Biochemist: The target is an MmcQ-like protein from Actinomycetes: MTDRPDVPDPWIDRLDATLTAFPECYQERAWTGVRWSVRGSTVAHVFGGEDGRFRITFRAEPDELHALEHLGEPYFRAGWGANVVGMLLAEGTDWQELTELLTDSYCIQAPGALAALVERGPAEMSSDR

The starting nanobody, numbered sequentially, is: QLQLVESGGGLVQPGGSLRLSCEASGFTFGAHRMAWYRQAPGKQRELVAFIFSSGSTNYADSVKGRFTISRDNAKNTVYLQMNSLRPEDTAIYYCAKLFSLVGGGARWYWGKGTPVTVSS

The predicted pose of the binder on its target:
């Protein structure tokens, strides 16, 4: 038996409002829970675990994944060898902090042209055209 | 242009205190999480502390209870208060920010670093 609790609708709605505001980011069905993708690449996946707790997974650059994993709960490393970090969700979750992390995940996963519509890197950098 | 400028390092005796500052420019400071990392000679760079835009903090186990990260968004500055310093805290301390680049990808931006030496 691998039943997992459904993620509360208010949390899905909040995540959807945040994630679908990114260019071409869309919600889609997953084996369990809900995920958001851009052009076939997963940005975030929220689901319930067999422990009765809820979590969201997202992408991070390797140095940041290592740092978040080192800090421990609510963060954890998700999956074998993947650059996927997880965060446990609870009533006290700081959704603004999660938005910071999800924005970075989107910019990692999206093609550069789409990421540029979201990213506000240094205005004086030579890469700004 | 993006700049992270650390200051406040120096030579201090074990048990002493230092306060590091990092002044940031070239990005919307108040919207981004910031970190302090350190690197001792011959060792890999390691996380010391994170502070989110909300002010929430996280610390490496080795510094919990001794170091405090804080930010002043009006001054675009992040601080690291280091108390009860030990010789193993000797390192170059870096202010850091992960930026997503225009054109995709991501890149850590590091300051020049400020050296801290804890020695009797």
């Amino acid at each position: 038996m691998t039943d997992r609790p459904d993620v509360p609708d208010p949390w899905i709605d909040r995540l959807d409002a945040t994630l679908t505001a990114f260019p071409e980011c869309y919600q889609e069905r997953a084996w369990t829970g809900v995920r958001w993708s851009v052009r076939g690449s997963t940005v975030a996946h929220v689901f319930g675990g067999e422990d009765g707790r809820f979590r969201i997974t997202f992408r991070a650059e390797p140095d940041e994944l290592h740092a978040l994993e080192h800090l421990g709960e609510p963060y954890f490393r998700a999956g074998w060898g993947a650059n996927v970090v997880g965060m446990l969700l609870a009533e006290g979750t700081d959704w603004q902090e999660l938005t910071e992390l999800l924005t970075d995940s989107y910019c990692i996963q999206a093609p550069g042209a789409l990421a540029a519509l979201v990213e506000r890197g240094p205005a004086e950098m030579s890469s700004d055209r | 242009q993006l700049q992270l400028v650390e200051s406040g390092g120096g030579l201090v005796q074990p048990g002493g205190s230092l306060r590091l500052s990092c002044e940031a420019s070239g990005f919307t400071f108040g919207a981004h999480r910031m970190a302090w990392y350190r690197q001792a000679p011959g060792k890999q760079r390691e996380l010391v502390a994170f502070i989110f835009s909300s002010g929430s903090t996280n610390y490496a186990d080795s510094v919990k209870g001794r170091f405090t990260i804080s930010r002043d968004n009006a001054k675009n500055t992040v601080y690291l208060q280091m108390n009860s310093l030990r010789p193993e805290d000797t390192a170059i301390y870096y202010c850091a920010k992960l930026f997503s680049l225009v054109g995709g990808g991501a890149r850590w931006y590091w300051g020049k670093g400020t050296p801290v030496t804890v020695s009797s």

Structural biologist: All structures and binding outcomes here come from computation, not experiment.

Biochemist: With that nanobody as the reference, what do Val102Leu, Gly103Val, Gly104Ala and Gly105Ala do in CDR3?

Structural biologist: The reference has no reliable placement on the target, so its contacts are unknown. Predicted binding is reduced, and the bulkier loop leaves placement uncertain.

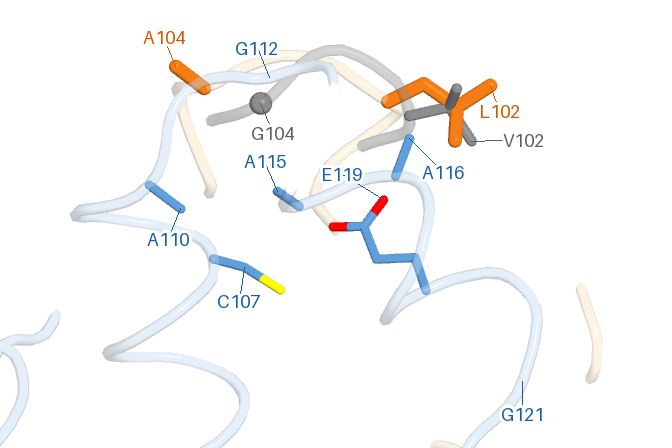
Val102Leu and Gly104Ala with target Cys107, Ala116 and Glu119; old side chains are gray, new ones orange and target residues blue. The close-ups each come from a single predicted structure, whose polar contacts are dashed; the description keeps to bonds found in a majority of the models.

Biochemist: What about Arg33Asn in CDR1, with Phe52Trp and Ser53Tyr in CDR2?

Structural biologist: They are predicted to impair binding. Neither design docks convincingly enough to show why.

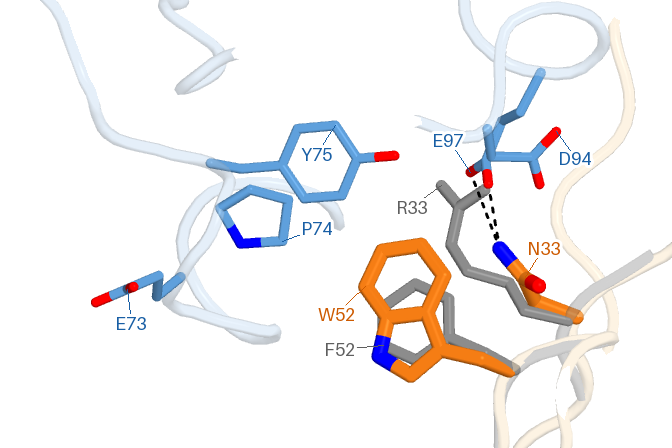
Phe52Trp and Arg33Asn, overlaid in the new pose, with target Tyr75, Asp94 and Glu97.

Biochemist: And Phe50His with Ser53Phe, both in CDR2?

Structural biologist: Predicted binding is reduced, with no trustworthy contacts before or after.

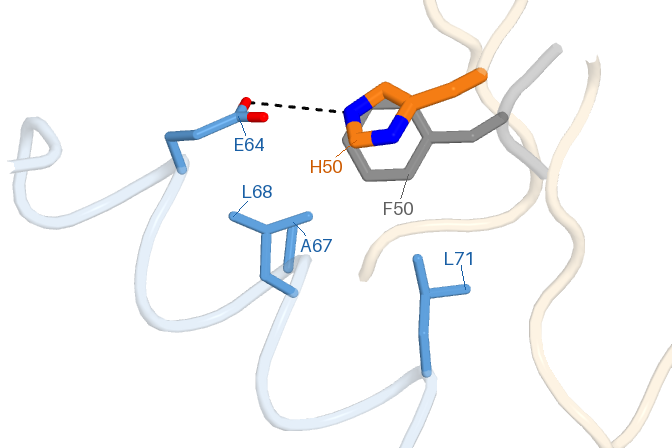
Phe50His with target Glu64, Ala67, Leu68 and Leu71.

Biochemist: How do Arg33Lys, Ser53Glu and Ser54Met fare?

Structural biologist: They reduce predicted binding. Lysine keeps the positive charge, but its partners remain unresolved.

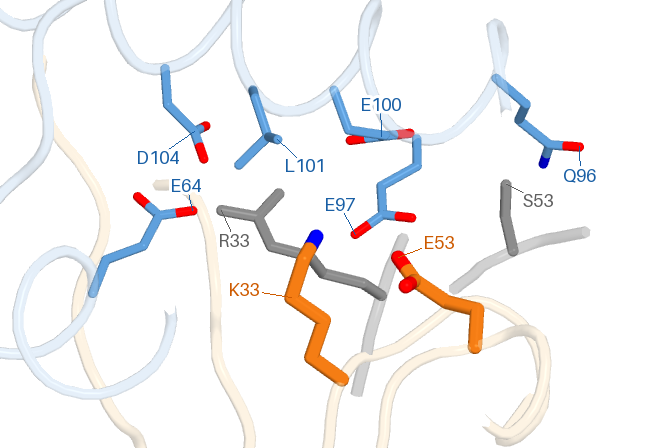
Arg33Lys and Ser53Glu with target Glu64, Glu100 and Asp104.

Biochemist: Suppose the side chains shrink, with Arg33Ser and Ser53Ala?

Structural biologist: That pair is predicted to impair binding, and the docking stays ambiguous.

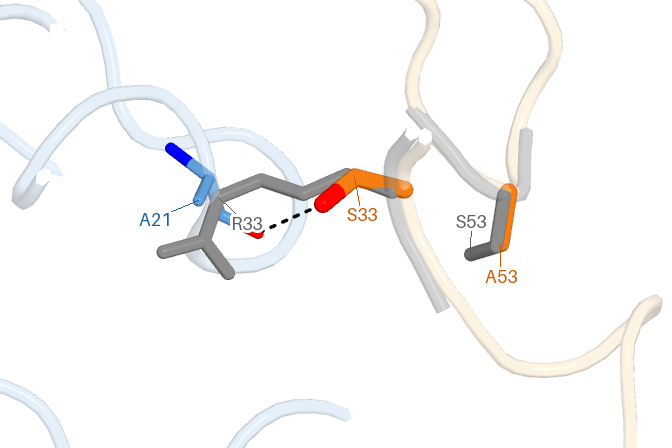
Arg33Ser and Ser53Ala, overlaid in the new pose, with target Ala21.

Biochemist: What of Arg33His, with Leu98Ser in CDR3?

Structural biologist: Predicted binding is again reduced, without a dependable structure to explain it.

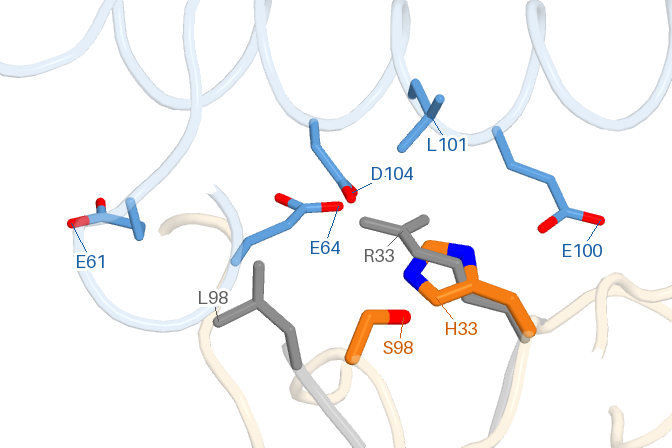
Arg33His and Leu98Ser with target Glu61, Glu64 and Glu100.

Biochemist: And Arg33Pro, Ser53Ala, Ser100Trp and Leu101Asp, across all three loops?

Structural biologist: Together they reduce predicted binding. No clear interface emerges, and the starting nanobody remains the reference.

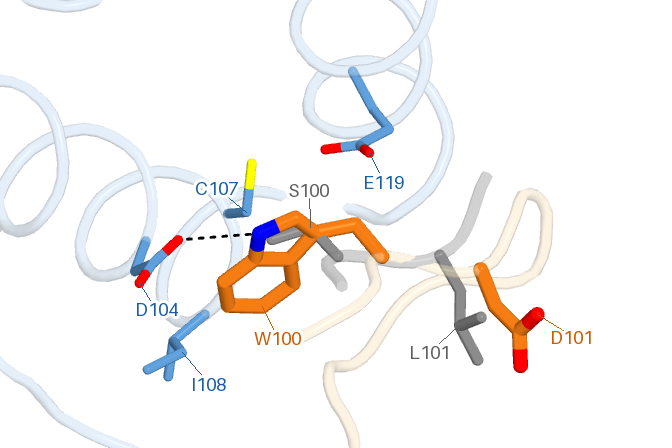
Ser100Trp and Leu101Asp with target Asp104, Ile108 and Glu119.

Biochemist: What does Asn58Arg do in CDR2?

Structural biologist: The asparagine has no assignable partners. Predicted binding is greatly improved, making this the reference. The nanobody now has a definite pose, with its Arg58 lying against target Leu71, Pro74 and Tyr75 and forming a salt bridge to Glu97. Arginine probably suits this spot because its long stem covers nonpolar surface while its charged tip reaches the acid.

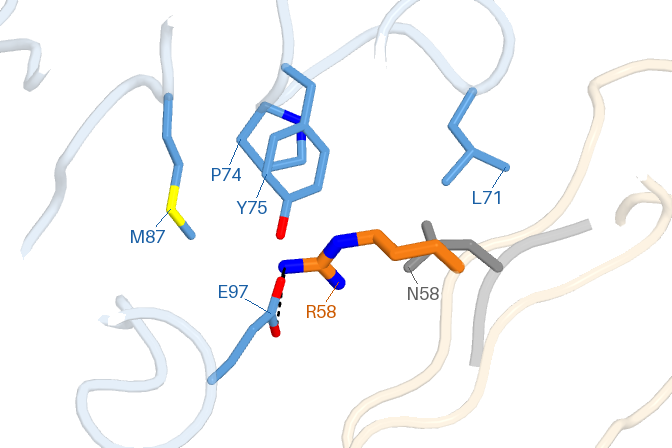
Asn58Arg with target Leu71, Pro74, Tyr75 and Glu97.

Biochemist: How about Phe27Tyr in CDR1 and Ser100Tyr in CDR3?

Structural biologist: Binder Phe27 rests on target Pro122, while Ser100 only grazes target Glu61. Predicted binding is improved, and both edits carry forward. Tyr27 touches target Gly121 and Pro122. Tyr100 fits against target Glu61, Asp104 and Ile108, hydrogen bonding to Glu64 and the Glu61 backbone. Its reach and hydroxyl may outweigh the hydrogen bonds lost by binder Ser54 and Trp108, though neither edit is isolated.

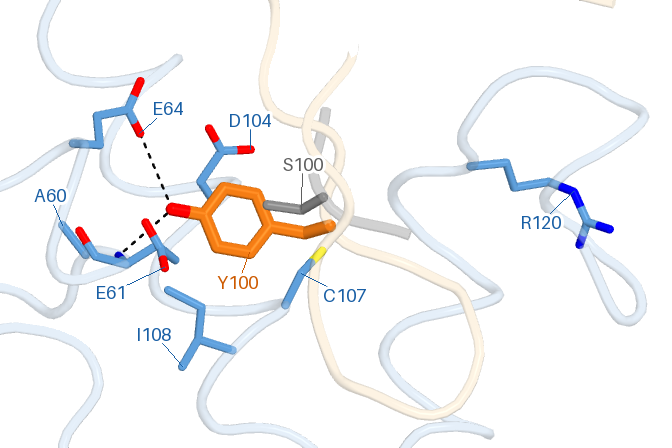
Ser100Tyr with target Glu61, Glu64, Asp104 and Ile108.

Biochemist: What follows from Tyr27Phe, Arg33Ser, Val102Ala and Gly105Asp?

Structural biologist: Besides Tyr27's contacts, binder Arg33 forms salt bridges with target Glu64, Glu100 and Asp104. Val102 touches target Ala116, Arg120 and Ser126, and Gly105 has no consistent partner. Predicted binding is sharply reduced, and the pose becomes uncertain. Removing a positive charge and adding a negative one near so many acids is a plausible cause.

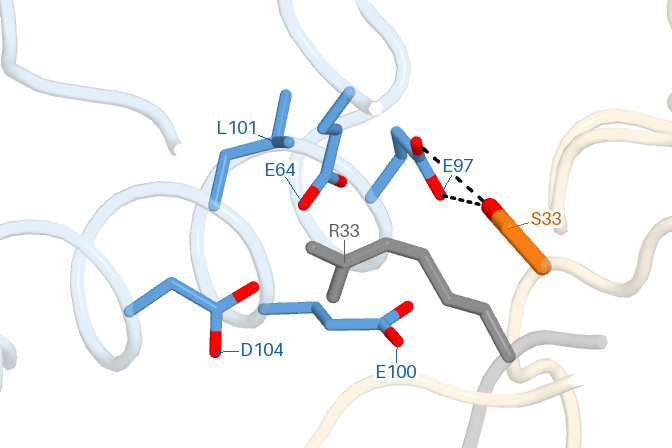
Arg33Ser with target Glu64, Glu100 and Asp104.

Biochemist: And Gly26Phe, Phe52Pro, Ser56Thr and Trp108Tyr?

Structural biologist: Binder Gly26 makes no lasting contact, but Phe52 covers target Glu97, Glu100 and Leu101. Ser56 hydrogen bonds to target Asp94 and Glu97, and Trp108 meets target Asp63. The edits are predicted to impair binding severely, leaving no credible pose. Proline may both remove aromatic packing and distort CDR2, though the other edits could contribute.

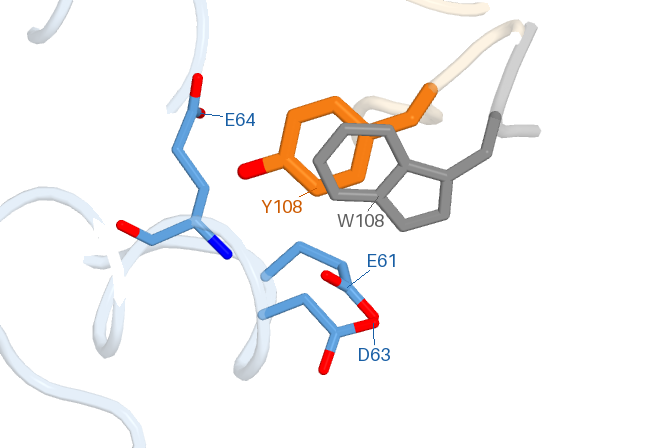
Trp108Tyr, overlaid on the reference pose, with target Glu61, Asp63 and Glu64.

Biochemist: What about Ser53Val, Ser56Arg and Tyr100Asp?

Structural biologist: Binder Ser53 hydrogen bonds to target Glu100, while the other two have the contacts already described. Predicted binding is greatly reduced, and placement becomes unreliable. Valine lacks serine's hydroxyl, and aspartate replaces a ring with negative charge among target acids; either could be costly.

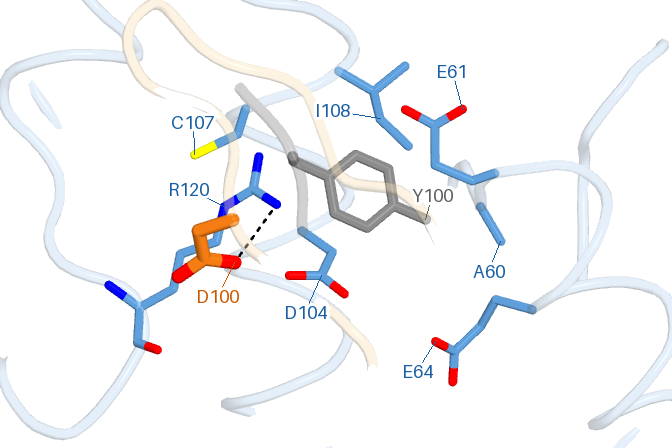
Tyr100Asp with target Glu61, Glu64 and Asp104.

Biochemist: How do Ala31Gly, Phe99Val and Gly105Arg compare?

Structural biologist: Of these binder residues, only Phe99 has steady contacts, with target Gly121 and Pro122. The design is predicted to improve binding and becomes the reference. In a shifted pose, Gly31 stays free, Val99 meets target Glu124, and Arg105 forms a salt bridge with target Glu61 while touching Ile108. Binder Tyr100 and Gly104 pick up target Arg120, although some other contacts lapse. Both the added charge and the repositioning may help.

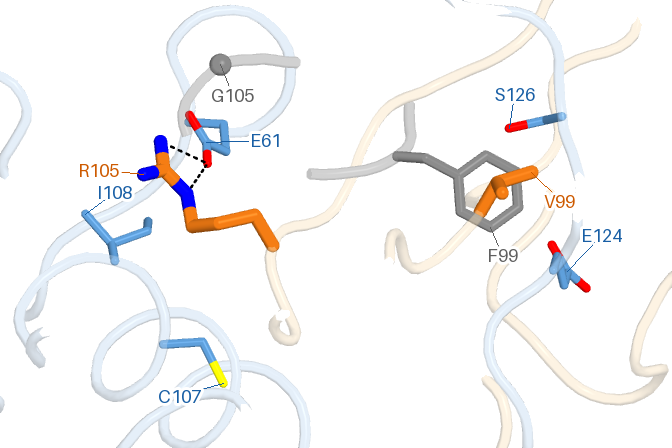
Gly105Arg and Phe99Val, overlaid in the new pose, with target Glu61, Ile108 and Glu124.

Biochemist: What happens with Ser56Tyr, Arg58Val and Trp108Ser?

Structural biologist: Binder Ser56 hydrogen bonds to target Asp94 and Glu97, Arg58 spans target Leu71, Pro74 and Glu97, and Trp108 hydrogen bonds to target Glu64. Predicted binding is greatly reduced. The pose moves: Tyr56 merely leans on target Glu97, Val58 keeps only target Leu71, and Ser108 loses steady contact. The missing salt bridge and hydrogen bonds probably explain the drop.

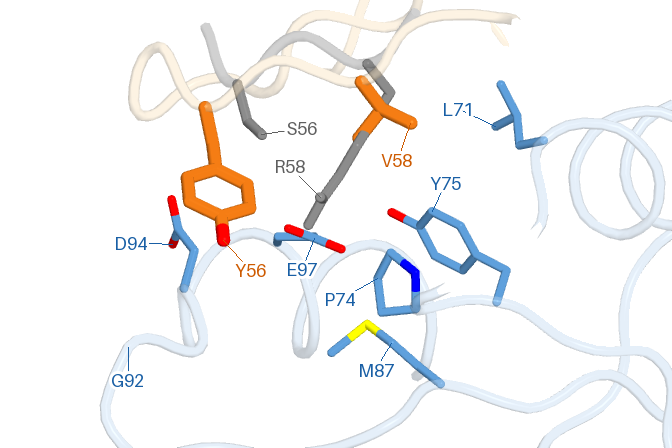
Arg58Val and Ser56Tyr with target Leu71, Pro74, Asp94 and Glu97.

Biochemist: And Phe29Ile, Gly30Ala, Thr57Ala and Leu101Asp?

Structural biologist: Only binder Phe29 consistently touches the target, at Pro122. Predicted binding is improved, so all four edits enter the reference. Asp101 lies against target Met125 and Ser127, while the other three have no steady partners. Elsewhere, binder Tyr27, Leu47 and Ser54 gain contacts as Phe50 and Arg105 lose some. The benefit may be partly indirect, and no single edit can claim it.

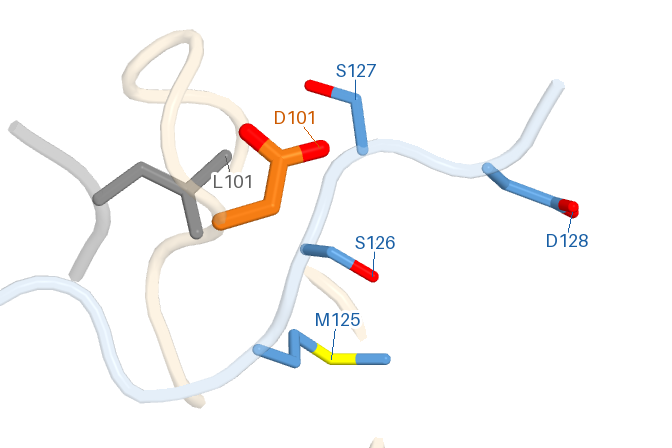
Leu101Asp with target Met125, Ser126, Ser127 and Asp128.

Biochemist: What do Tyr27Phe, Tyr100Trp and Val102Tyr do?

Structural biologist: Binder Tyr27 touches target Pro122 and Glu124. Tyr100 now hydrogen bonds to target Asp104, touches Arg120 and pairs backbones with Glu124. Val102 pairs backbones with target Met125 and touches Ser126 and Ser127. Predicted binding is reduced. Trp100 still packs, against target Glu61, Asp104, Ile108 and Glu124, but without those hydrogen bonds, and binder Phe27 and Tyr102 disengage. The larger CDR3 rings may disrupt the backbone pairing.

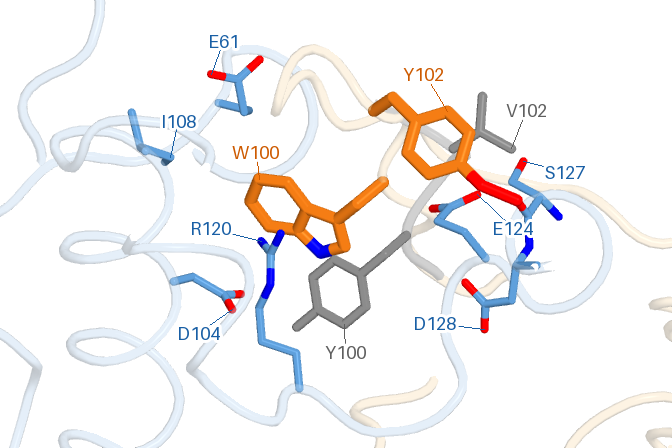
Tyr100Trp and Val102Tyr with target Asp104, Arg120, Glu124 and Ser127.

Biochemist: How about Tyr27Asn, Ser53Thr, Ser56Arg and Val99Ile?

Structural biologist: Binder Tyr27 and both serines have the partners already described, and Val99 touches target Glu124 and Met125. Predicted binding is essentially unchanged, so the reference stands. Asn27 hydrogen bonds to target Glu124, which Ile99 also touches. Thr53 preserves the bonds to target Glu100, and Arg56 forms a salt bridge with target Glu97. These may offset packing lost by binder Arg33 and Arg107. Tolerance of Ser56Arg here suggests that Ser53Val or Tyr100Asp drives the earlier loss.

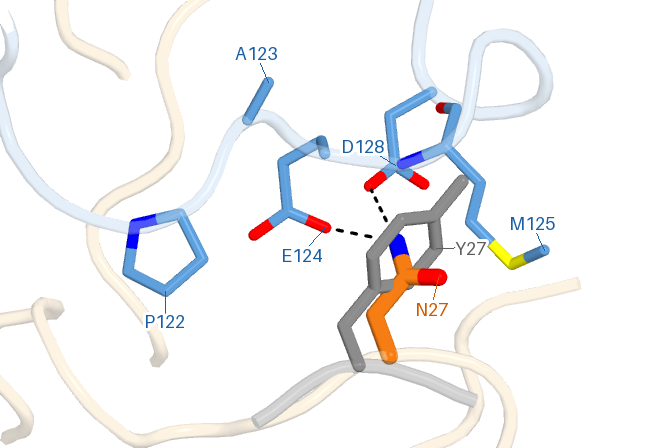
Tyr27Asn with target Pro122, Glu124 and Met125.

Biochemist: Which design is best overall?

Structural biologist: The one carrying Phe27Tyr, Phe29Ile, Gly30Ala, Ala31Gly, Thr57Ala, Asn58Arg, Phe99Val, Ser100Tyr, Leu101Asp and Gly105Arg: QLQLVESGGGLVQPGGSLRLSCEASGYTIAGHRMAWYRQAPGKQRELVAFIFSSGSARYADSVKGRFTISRDNAKNTVYLQMNSLRPEDTAIYYCAKLVYDVGGRARWYWGKGTPVTVSS

Its interface is confidently modelled, and predicted binding is greatly improved over the start.

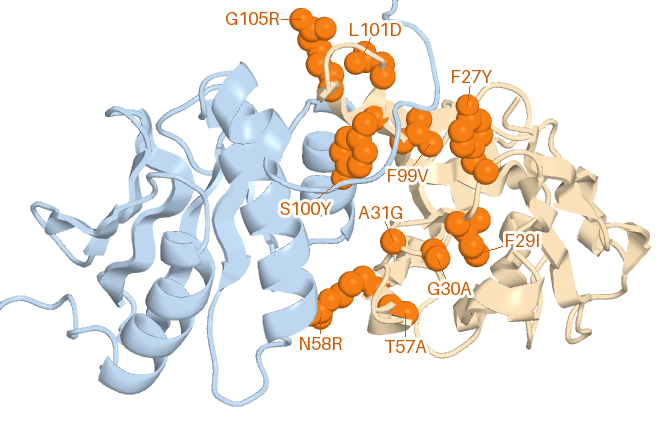
The final complex, with the target pale blue, the binder pale orange and side chains that differ from the start as orange spheres.

Biochemist: What does this target want from a binder?

Structural biologist: The predictions favor positive charges and hydrogen bond donors facing its acidic helices. Binder Arg58, reaching target Glu97 across a nonpolar patch, has the clearest support because that edit occurs alone. Combined edits also favor Arg33 among target Glu64, Glu100 and Asp104, a small hydroxyl side chain at binder position 53, and serine or arginine at 56. The binder's Phe50, Phe52 and framework Leu47 supply nonpolar packing.

In CDR3, the predictions favor Tyr100 and a compact Val102, whose backbones pair with target Glu124 and Met125. They argue against enlarging those two binder residues, shortening Arg33 or Arg58, putting proline at 52, or placing acids at 100 or 105. Location seems to matter for charge, since binder Asp101 is accommodated beside target Met125 and Ser127.